Scientist: The target is a bacterial protein annotated as a type 11 methyltransferase, possibly one domain of it, from a family whose members typically transfer a methyl group from S-adenosylmethionine. The binder is a nanobody of 113 residues, and both chains are numbered sequentially.

Target sequence: MFNSLLVRLFGFQATLHHGDALVWDRMRWITRRLRVTRNADRLLDVGCGSGAFTIGTARRGYRSLGLSWDERNQRVAQKRAALCNVQSATFEICDVRKLHERTDFIGAFDVVLCCENIEHILDDLALMKSMVNCLKPGGRLLLTTPHLHRIPQTFMDYGPFPDVEDGRHVRAGYNRAMLSELCALSGLTIEEFSFISGPISQSSAWLMWQIGRIHPLFGWAVALPLRPLPPLFDKLLMRRFGFAPFCIGLEAYKPRFSIASASKPAASAS
Starting binder, the first parent: QVQLVESGGGLVQPGRSLRLSCAASGYGSRIGRMAWYRQAPGKQRELVASISRDGDAEYADSVKGRFTISRDNGKNTVYLQMNSLKPEDTAVYYCNVGYSDYWGQGTQVTVSS

Co-folded model of the target and the binder:
Amino acid sequence: MFNSLLVRLFGFQATLHHGDALVWDRMRWITRRLRVTRNADRLLDVGCGSGAFTIGTARRGYRSLGLSWDERNQRVAQKRAALCNVQSATFEICDVRKLHERTDFIGAFDVVLCCENIEHILDDLALMKSMVNCLKPGGRLLLTTPHLHRIPQTFMDYGPFPDVEDGRHVRAGYNRAMLSELCALSGLTIEEFSFISGPISQSSAWLMWQIGRIHPLFGWAVALPLRPLPPLFDKLLMRRFGFAPFCIGLEAYKPRFSIASASKPAASAS
Amino acid sequence: QVQLVESGGGLVQPGRSLRLSCAASGYGSRIGRMAWYRQAPGKQRELVASISRDGDAEYADSVKGRFTISRDNGKNTVYLQMNSLKPEDTAVYYCNVGYSDYWGQGTQVTVSS
């Protein structure tokens, strides 16, 4: 009841009410890398959680489809999309380990998102290949995952990491070399790596969580004034003082030539 | 058809400046990282400077404070302003887009008295 009034008064921002400050950084990272489209370009959000990125990209003109296996998250995502009046954001229950079985997705998407999902998947190469198969030639992958050397924020960031997929992380995280190998083996060309969520964002999320134990609205209220600080200062703090990023971001694309060739352009051989 | 064209090299005296530019074509809006590398005769190609789409620059220690990398996203062009040139900066300079193995012809920089 009050959730619909809150969204009507404060818009999409209220849908982030239960998200941590790190979600805000990832949303900003995604929106800076995706153009607003008038052509209803298709976007697949692999591991969409409660749908924040699926909804956020749909508001930029994409026809966004969010995949998650968690029924609770699907209900939250569908409710948020309805409350935001975002009809171009849709959701399906799908085990992303079986994404390769979706032959209706082959070559169907202009953009694939995979945010905070691949670290839960034992066969990360198979997932990567499935996502590449979903991309049109020239399509883009935007992926985020915990950085291998991040400072842990929750018990999920600590090992030992299980040999089974039970909702925990199955590895510590990723670095540039690990993601580069996945891209090479799956046929993606890398555009750029990014470091996401510096010390201010990590501290803000921690503070929001601590105060939210008293009351969730207090945590949110404390975090709200801090929201402009990470885009202003986190990058400087990471560069100047060497603070560790929480996430690594990958931008890559599927080459238009779809030929699995090992040959390199001859002009670069020297 | 992707293409990288480096320009602005030449022969200069030590302590002088040069400005290199590299135009990238055929990439559309997919240009993320842009970088300058150099290769001296008989040596391996080495990173000189890189710049992200957002303008974040990294430099090799040997050029910090002397070289400045910049980019114009509207023209898909990356620049390298090389000040206080030294003879050890003599090399062929190449630009690179992303982390690809594709290289242009390069531009020769020679620093000699």

What does the site look like?

Colleague: It is strongly charged. The target offers basic residues on helices (R32, R33, R176, K235, R239), a strand running I190, E191, E192, F193, S194, F195, and another acid at E251. So acidic and basic patches sit close together, with some greasy surface between them. All of this, structures and rankings alike, is computed prediction; no assay stands behind it.

Scientist: The first variant is S52W + D101Y. In the parent, S52 in CDR2 only grazes the target's E192, and D101 in CDR3 has no steady contact. What happens?

Colleague: It ranks worse, so the parent stays. The model finds no placement it trusts, which leaves no new contacts to read. Tryptophan is far bulkier than serine, and that may be hard to fit beside E192, but the two edits can't be separated here.

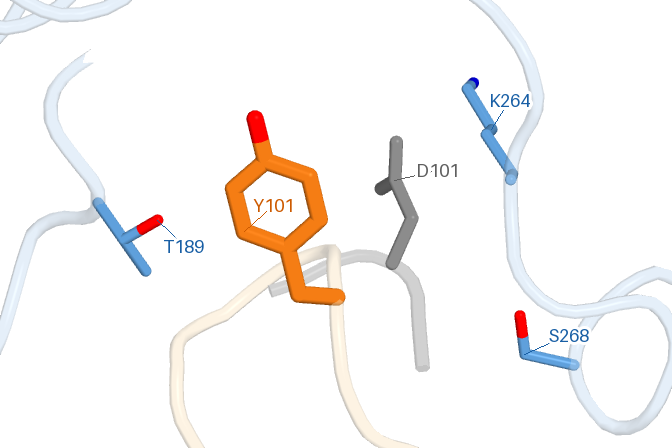
D101Y laid onto the earlier design's pose, old side chain gray and new one orange, with target residues T189, K264 and S268 in blue. The close-ups each come from a single predicted structure, whose polar contacts are dashed; a bond that most other predictions lack is treated as absent in the text.

Scientist: Next is R53Y, alone. R53, in CDR2, forms salt bridges with the target's E191 and E251 and a backbone H-bond to E192, though the target's R33 and R140 are also near. Does tyrosine serve?

Colleague: Predicted binding is reduced, and the parent is kept. Y53 has no reliable pose. The likely reason is charge: tyrosine is neutral at ordinary pH, so it can't replace arginine's salt bridges to the two glutamates.

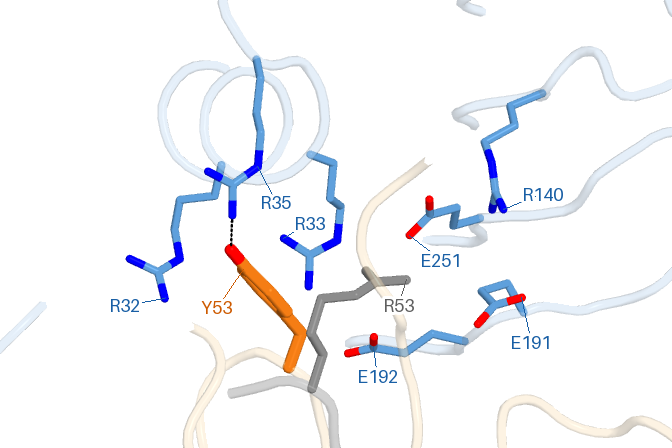
Close-up of R53Y with target residues R32, R33, R35, R140, E191, E192 and E251.

Scientist: Then G32S + D56W. G32 in CDR1 lies lightly against E191 and E192, while D56 in CDR2 packs on K235 and forms salt bridges with K235 and R239.

Colleague: This one also ranks worse, and the parent is unchanged. Neither new residue is placed with confidence. Tryptophan carries no negative charge to offer K235 and R239, which may explain the loss, though G32S could contribute.

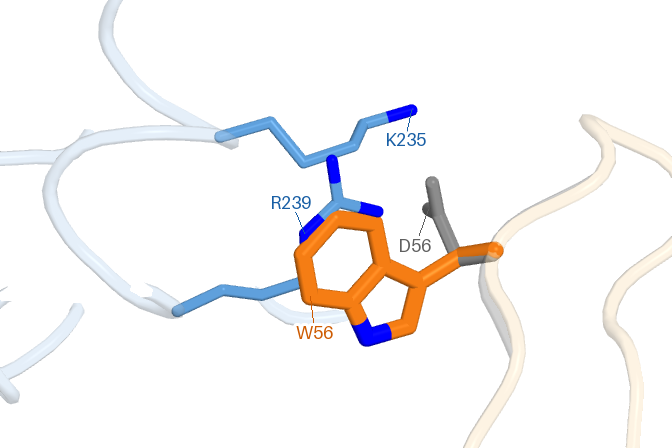
D56W laid onto the earlier design's pose, with target residues K235 and R239.

Scientist: The fourth variant is G32R + Y102H. G32 has the same light contact with the two glutamates, and Y102 in CDR3 packs on the target's P265. Could an arginine reach those acids?

Colleague: On charge alone it might, yet predicted affinity is lower and the parent holds its place. The interface isn't resolved well enough to show where R32 or H102 goes. The contacts don't say which edit does the harm.

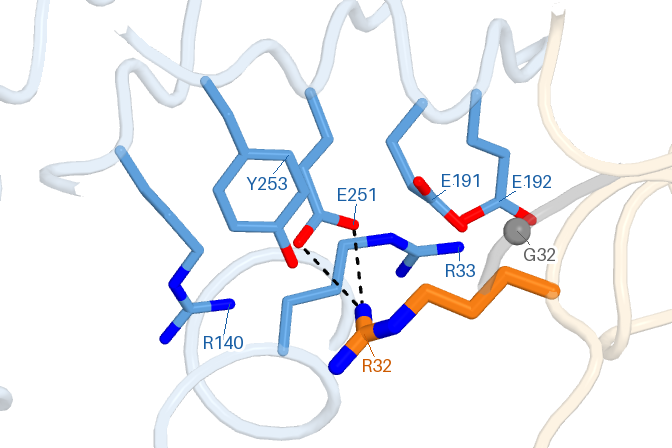
Close-up of G32R with target residues R33, R140, E191, E192, E251 and Y253.

Scientist: Now D54A + Y99I. D54, in CDR2, has a salt bridge with the target's R33, and Y99 in CDR3 packs on I190 and F193.

Colleague: There is a predicted loss, and the parent remains. The model can't settle the complex. Alanine has no charge to pair with R33, a plausible cause, but isoleucine also removes an aromatic ring, so the blame can't be assigned.

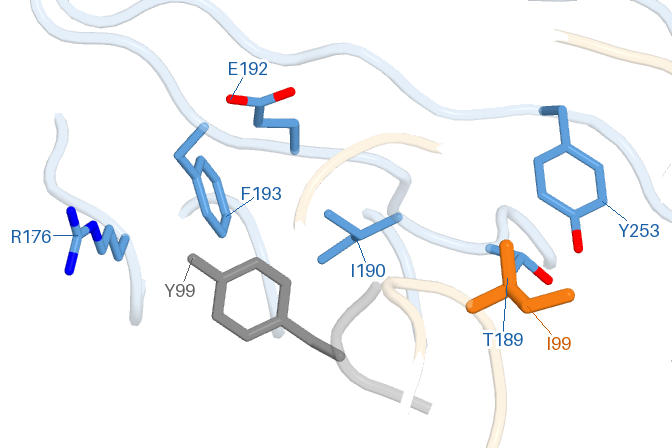
Y99I laid onto the earlier design's pose, with target residues R176, T189, I190, E192, F193 and Y253.

Scientist: Next, R33S on its own. The binder's R33, in CDR1, is listed only with a backbone-to-backbone H-bond to E191.

Colleague: This variant ranks far better and becomes the new parent. S33 keeps the H-bond to E191, packs on E192, and its side chain H-bonds to the backbone of F193. The pose shifts: S52 and R53 now pack on E192 and D56 on S194, while R30 loses its H-bond to the backbone of G138 and its packing on Y253. A small polar side chain probably suits this spot against the strand better than a long charged one.

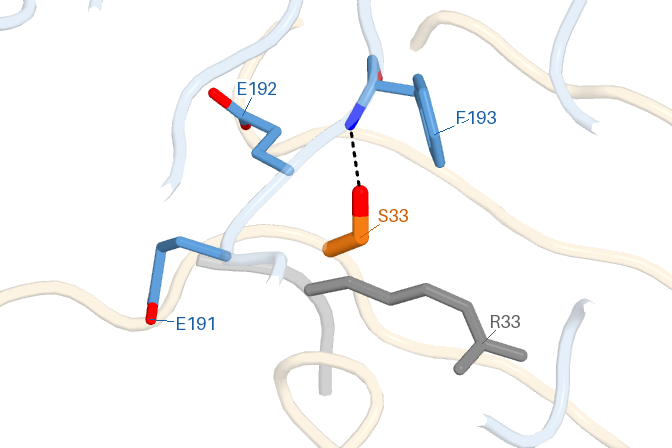
Close-up of R33S with target residues E191, E192 and F193.

Scientist: On that parent, D56S + Y99N. D56 now packs on S194, F195 and K235, its side chain H-bonds to the backbone of F195, and it has a salt bridge with K235. Y99 H-bonds to R176 and packs on R176, I190 and F193.

Colleague: Predicted affinity is far lower, and the parent stays. The pose is a different one. S56 has no steady contact, while N99 makes a backbone H-bond to R176 and a side-chain H-bond to the backbone of F193. Those polar contacts apparently don't make up for the lost acid and aromatic ring, though the split between the two is unknown.

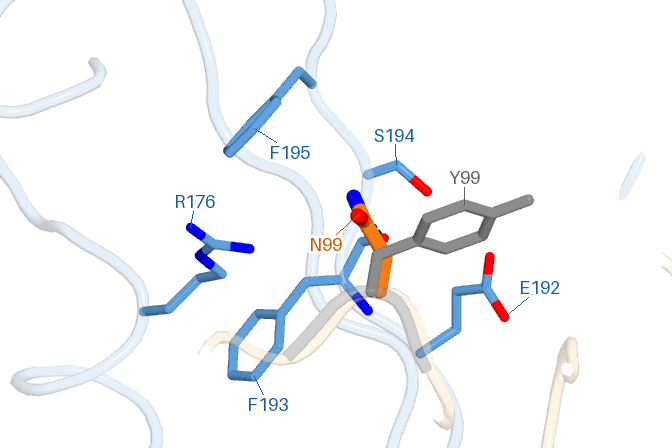
Close-up of Y99N, with the old binder laid onto the new pose and target residues R176, E192, F193, S194 and F195.

Scientist: What about G32W + S33G? G32 makes a backbone H-bond to E191, and S33 has the contacts with E191, E192 and F193 you just described.

Colleague: It ranks far worse, so nothing carries forward. The placement is too uncertain to list contacts. Glycine has no hydroxyl to bond with F193's backbone, which may matter, but the large W32 next door is an equally open suspect.

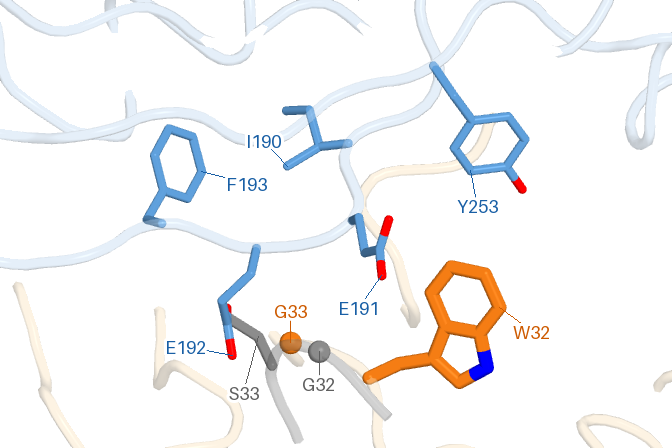
Close-up of S33G and G32W with target residues I190, E191, E192, F193 and Y253.

Scientist: And S33P + G55P? S33 is as before, and G55 in CDR2 just brushes R239.

Colleague: A large predicted loss, with the parent retained. Again no trustworthy pose emerges. Proline, too, lacks the serine hydroxyl, which fits the result, but G55P came along and its share is unclear.

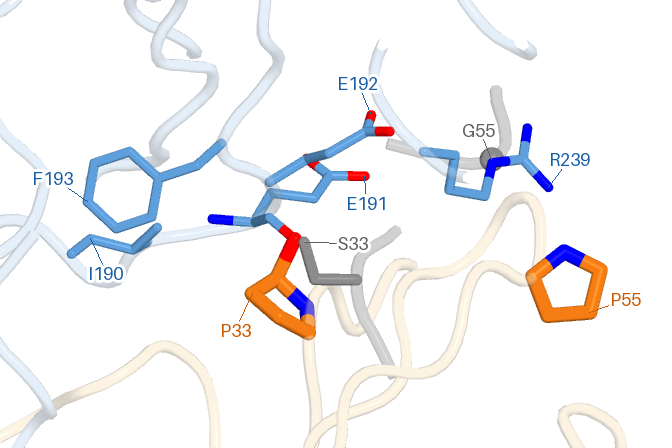
Close-up of S33P and G55P with target residues I190, E191, E192, F193 and R239.

Scientist: D56W returns, this time alone. D56 still has its packing on S194, F195 and K235, its H-bond to F195's backbone and its salt bridge with K235.

Colleague: Predicted binding is greatly reduced, and the parent stands. W56 can't be placed with confidence. With no partner edit, the drop belongs to this change, and the missing negative charge opposite K235 is the likeliest reason.

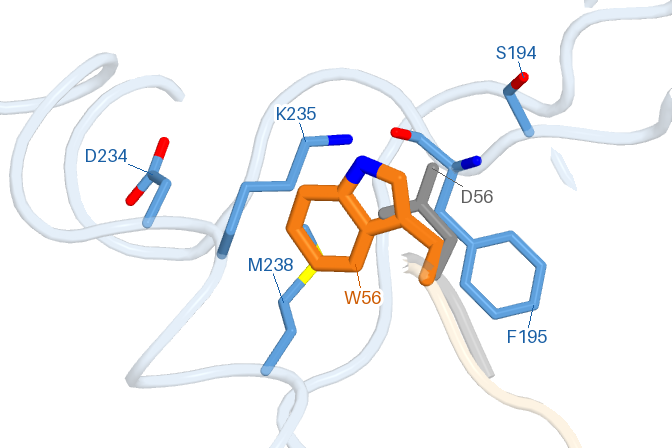
D56W laid onto the earlier design's pose, with target residues S194, F195, D234, K235 and M238.

Scientist: Next, S29N + A57V. S29 in CDR1 H-bonds to the target's R35, and A57 in CDR2 makes only slight contact with F195.

Colleague: This variant ranks better and is the new parent. The pose shifts again. N29 gives up the R35 bond for a faint touch on E191, while V57 packs on R239. Valine's extra bulk may help it reach that arginine's side chain, but the edits came together, so neither can claim the gain.

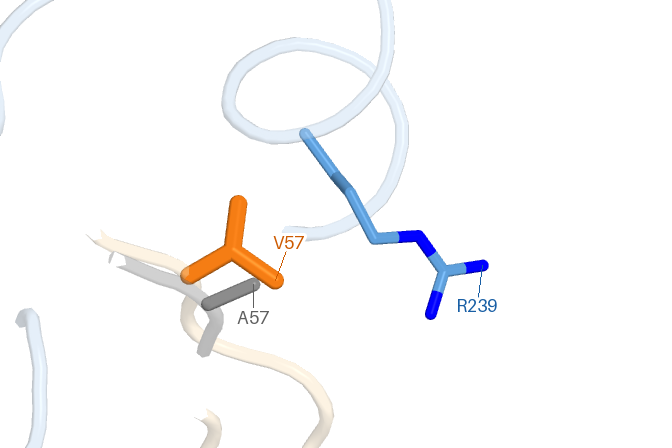
Close-up of A57V with target residue R239.

Scientist: On the new parent, D54T + Y99F. D54 forms a salt bridge with the target's R33 and packs on K235; Y99 packs on R176, I190 and F193.

Colleague: It ranks far worse, and the parent is kept. No firm pose comes out. Threonine is uncharged and can't keep the salt bridge to R33, which is a reasonable suspicion, but this variant alone doesn't clear Y99F.

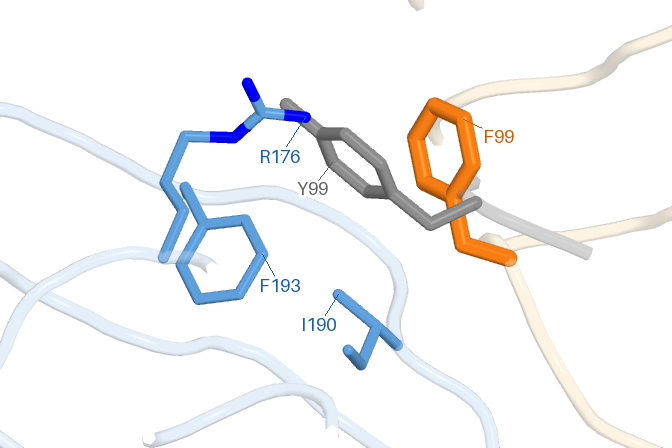
Close-up of Y99F with target residues R176, I190 and F193.

Scientist: G32R also comes back, without a partner. G32 sits lightly against E191 and E192.

Colleague: Predicted affinity drops sharply, and the parent is unchanged. R32 has no dependable position. Opposite charges nearby evidently aren't enough; glycine has no side chain, so a long one may simply be too big here.

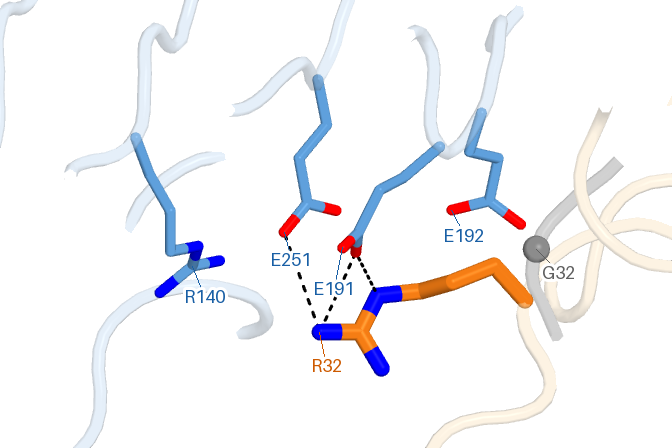
Close-up of G32R with target residues R140, E191, E192 and E251.

Scientist: Then S52R. S52 packs on E192, so does an arginine do more there?

Colleague: No, it ranks far worse, and the parent remains. The model loses its confident pose. As with tryptophan at this position, size is the likely problem, even with an acid alongside.

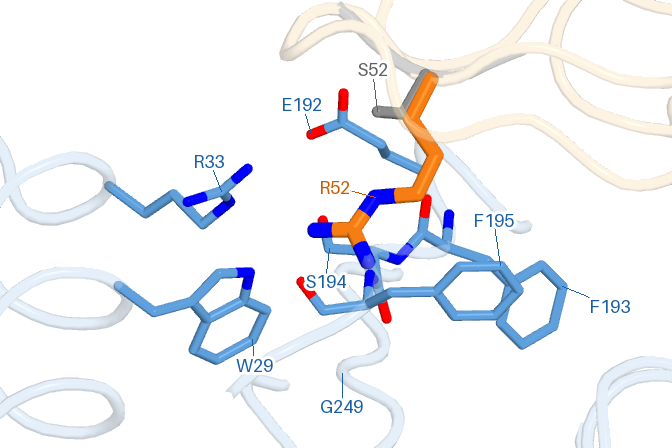
S52R laid onto the earlier design's pose, with target residues W29, R33, E192, F193, S194, F195 and G249.

Scientist: The last variant is R30Q + Y99F. R30 in CDR1 only skims E191 and Y253, and Y99 packs on R176, I190 and F193.

Colleague: There is a predicted gain, and this becomes the parent. F99 keeps all three packing contacts, Q30 still skims E191, and G32 picks up a backbone H-bond to E191. Phenylalanine retains the aromatic ring, so the hydroxyl seems dispensable here. How much each edit adds is unresolved.

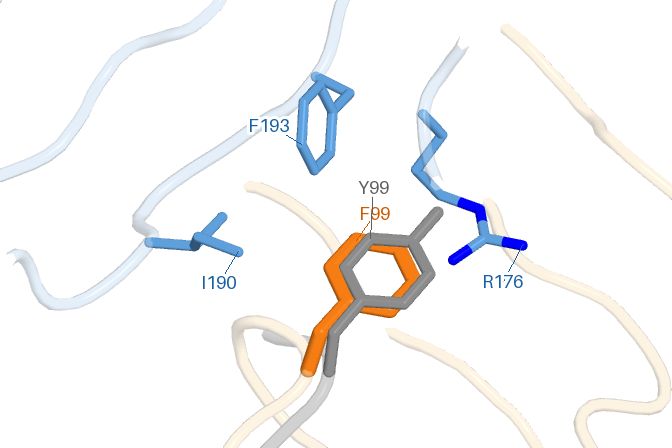
Close-up of Y99F with target residues R176, I190 and F193.

Scientist: So that variant is the overall best?

Colleague: Yes. It carries S29N, R30Q, R33S, A57V and Y99F, and it ranks far better than the starting design, with a confident predicted interface.

Final design: QVQLVESGGGLVQPGRSLRLSCAASGYGNQIGSMAWYRQAPGKQRELVASISRDGDVEYADSVKGRFTISRDNGKNTVYLQMNSLKPEDTAVYYCNVGFSDYWGQGTQVTVSS

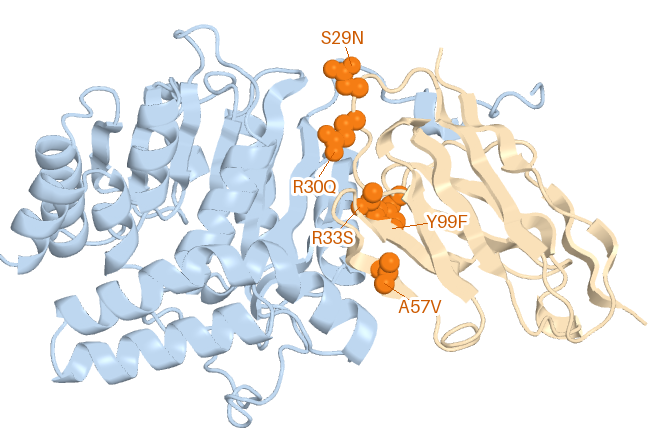
The whole final complex, target pale blue and binder pale orange, with the side chains that differ from the start as orange spheres.

Scientist: What does this target want from a binder?

Colleague: The predictions favor matching its charges in CDR2. Position 53 wants a basic residue for E192 and E251; tyrosine fails there, though only in the first parent. Position 54 appears to want an acid for R32 and R33, since both variants lacking it rank worse, each with a second edit. Position 56 wants aspartate for K235 and the backbone of F195, and D56W alone shows the cost of losing it. E58, never edited, has a salt bridge with R176.

Against the strand, small is favored. Serine at 33 is the clearest gain, and glycine or proline there rank worse, though always with another edit. Keep 52 small and 32 as glycine: arginine alone fails at both.

Position 99 favors an aromatic ring, tyrosine or phenylalanine, over R176, I190 and F193. Y102 packs on A266, but its need for an aromatic is less certain, because histidine was tried only beside G32R. Valine at 57 packs on R239 and is worth keeping, with its own share unproven.

What to avoid is bulk at 32 or 52, and the loss of a charge that already has a partner.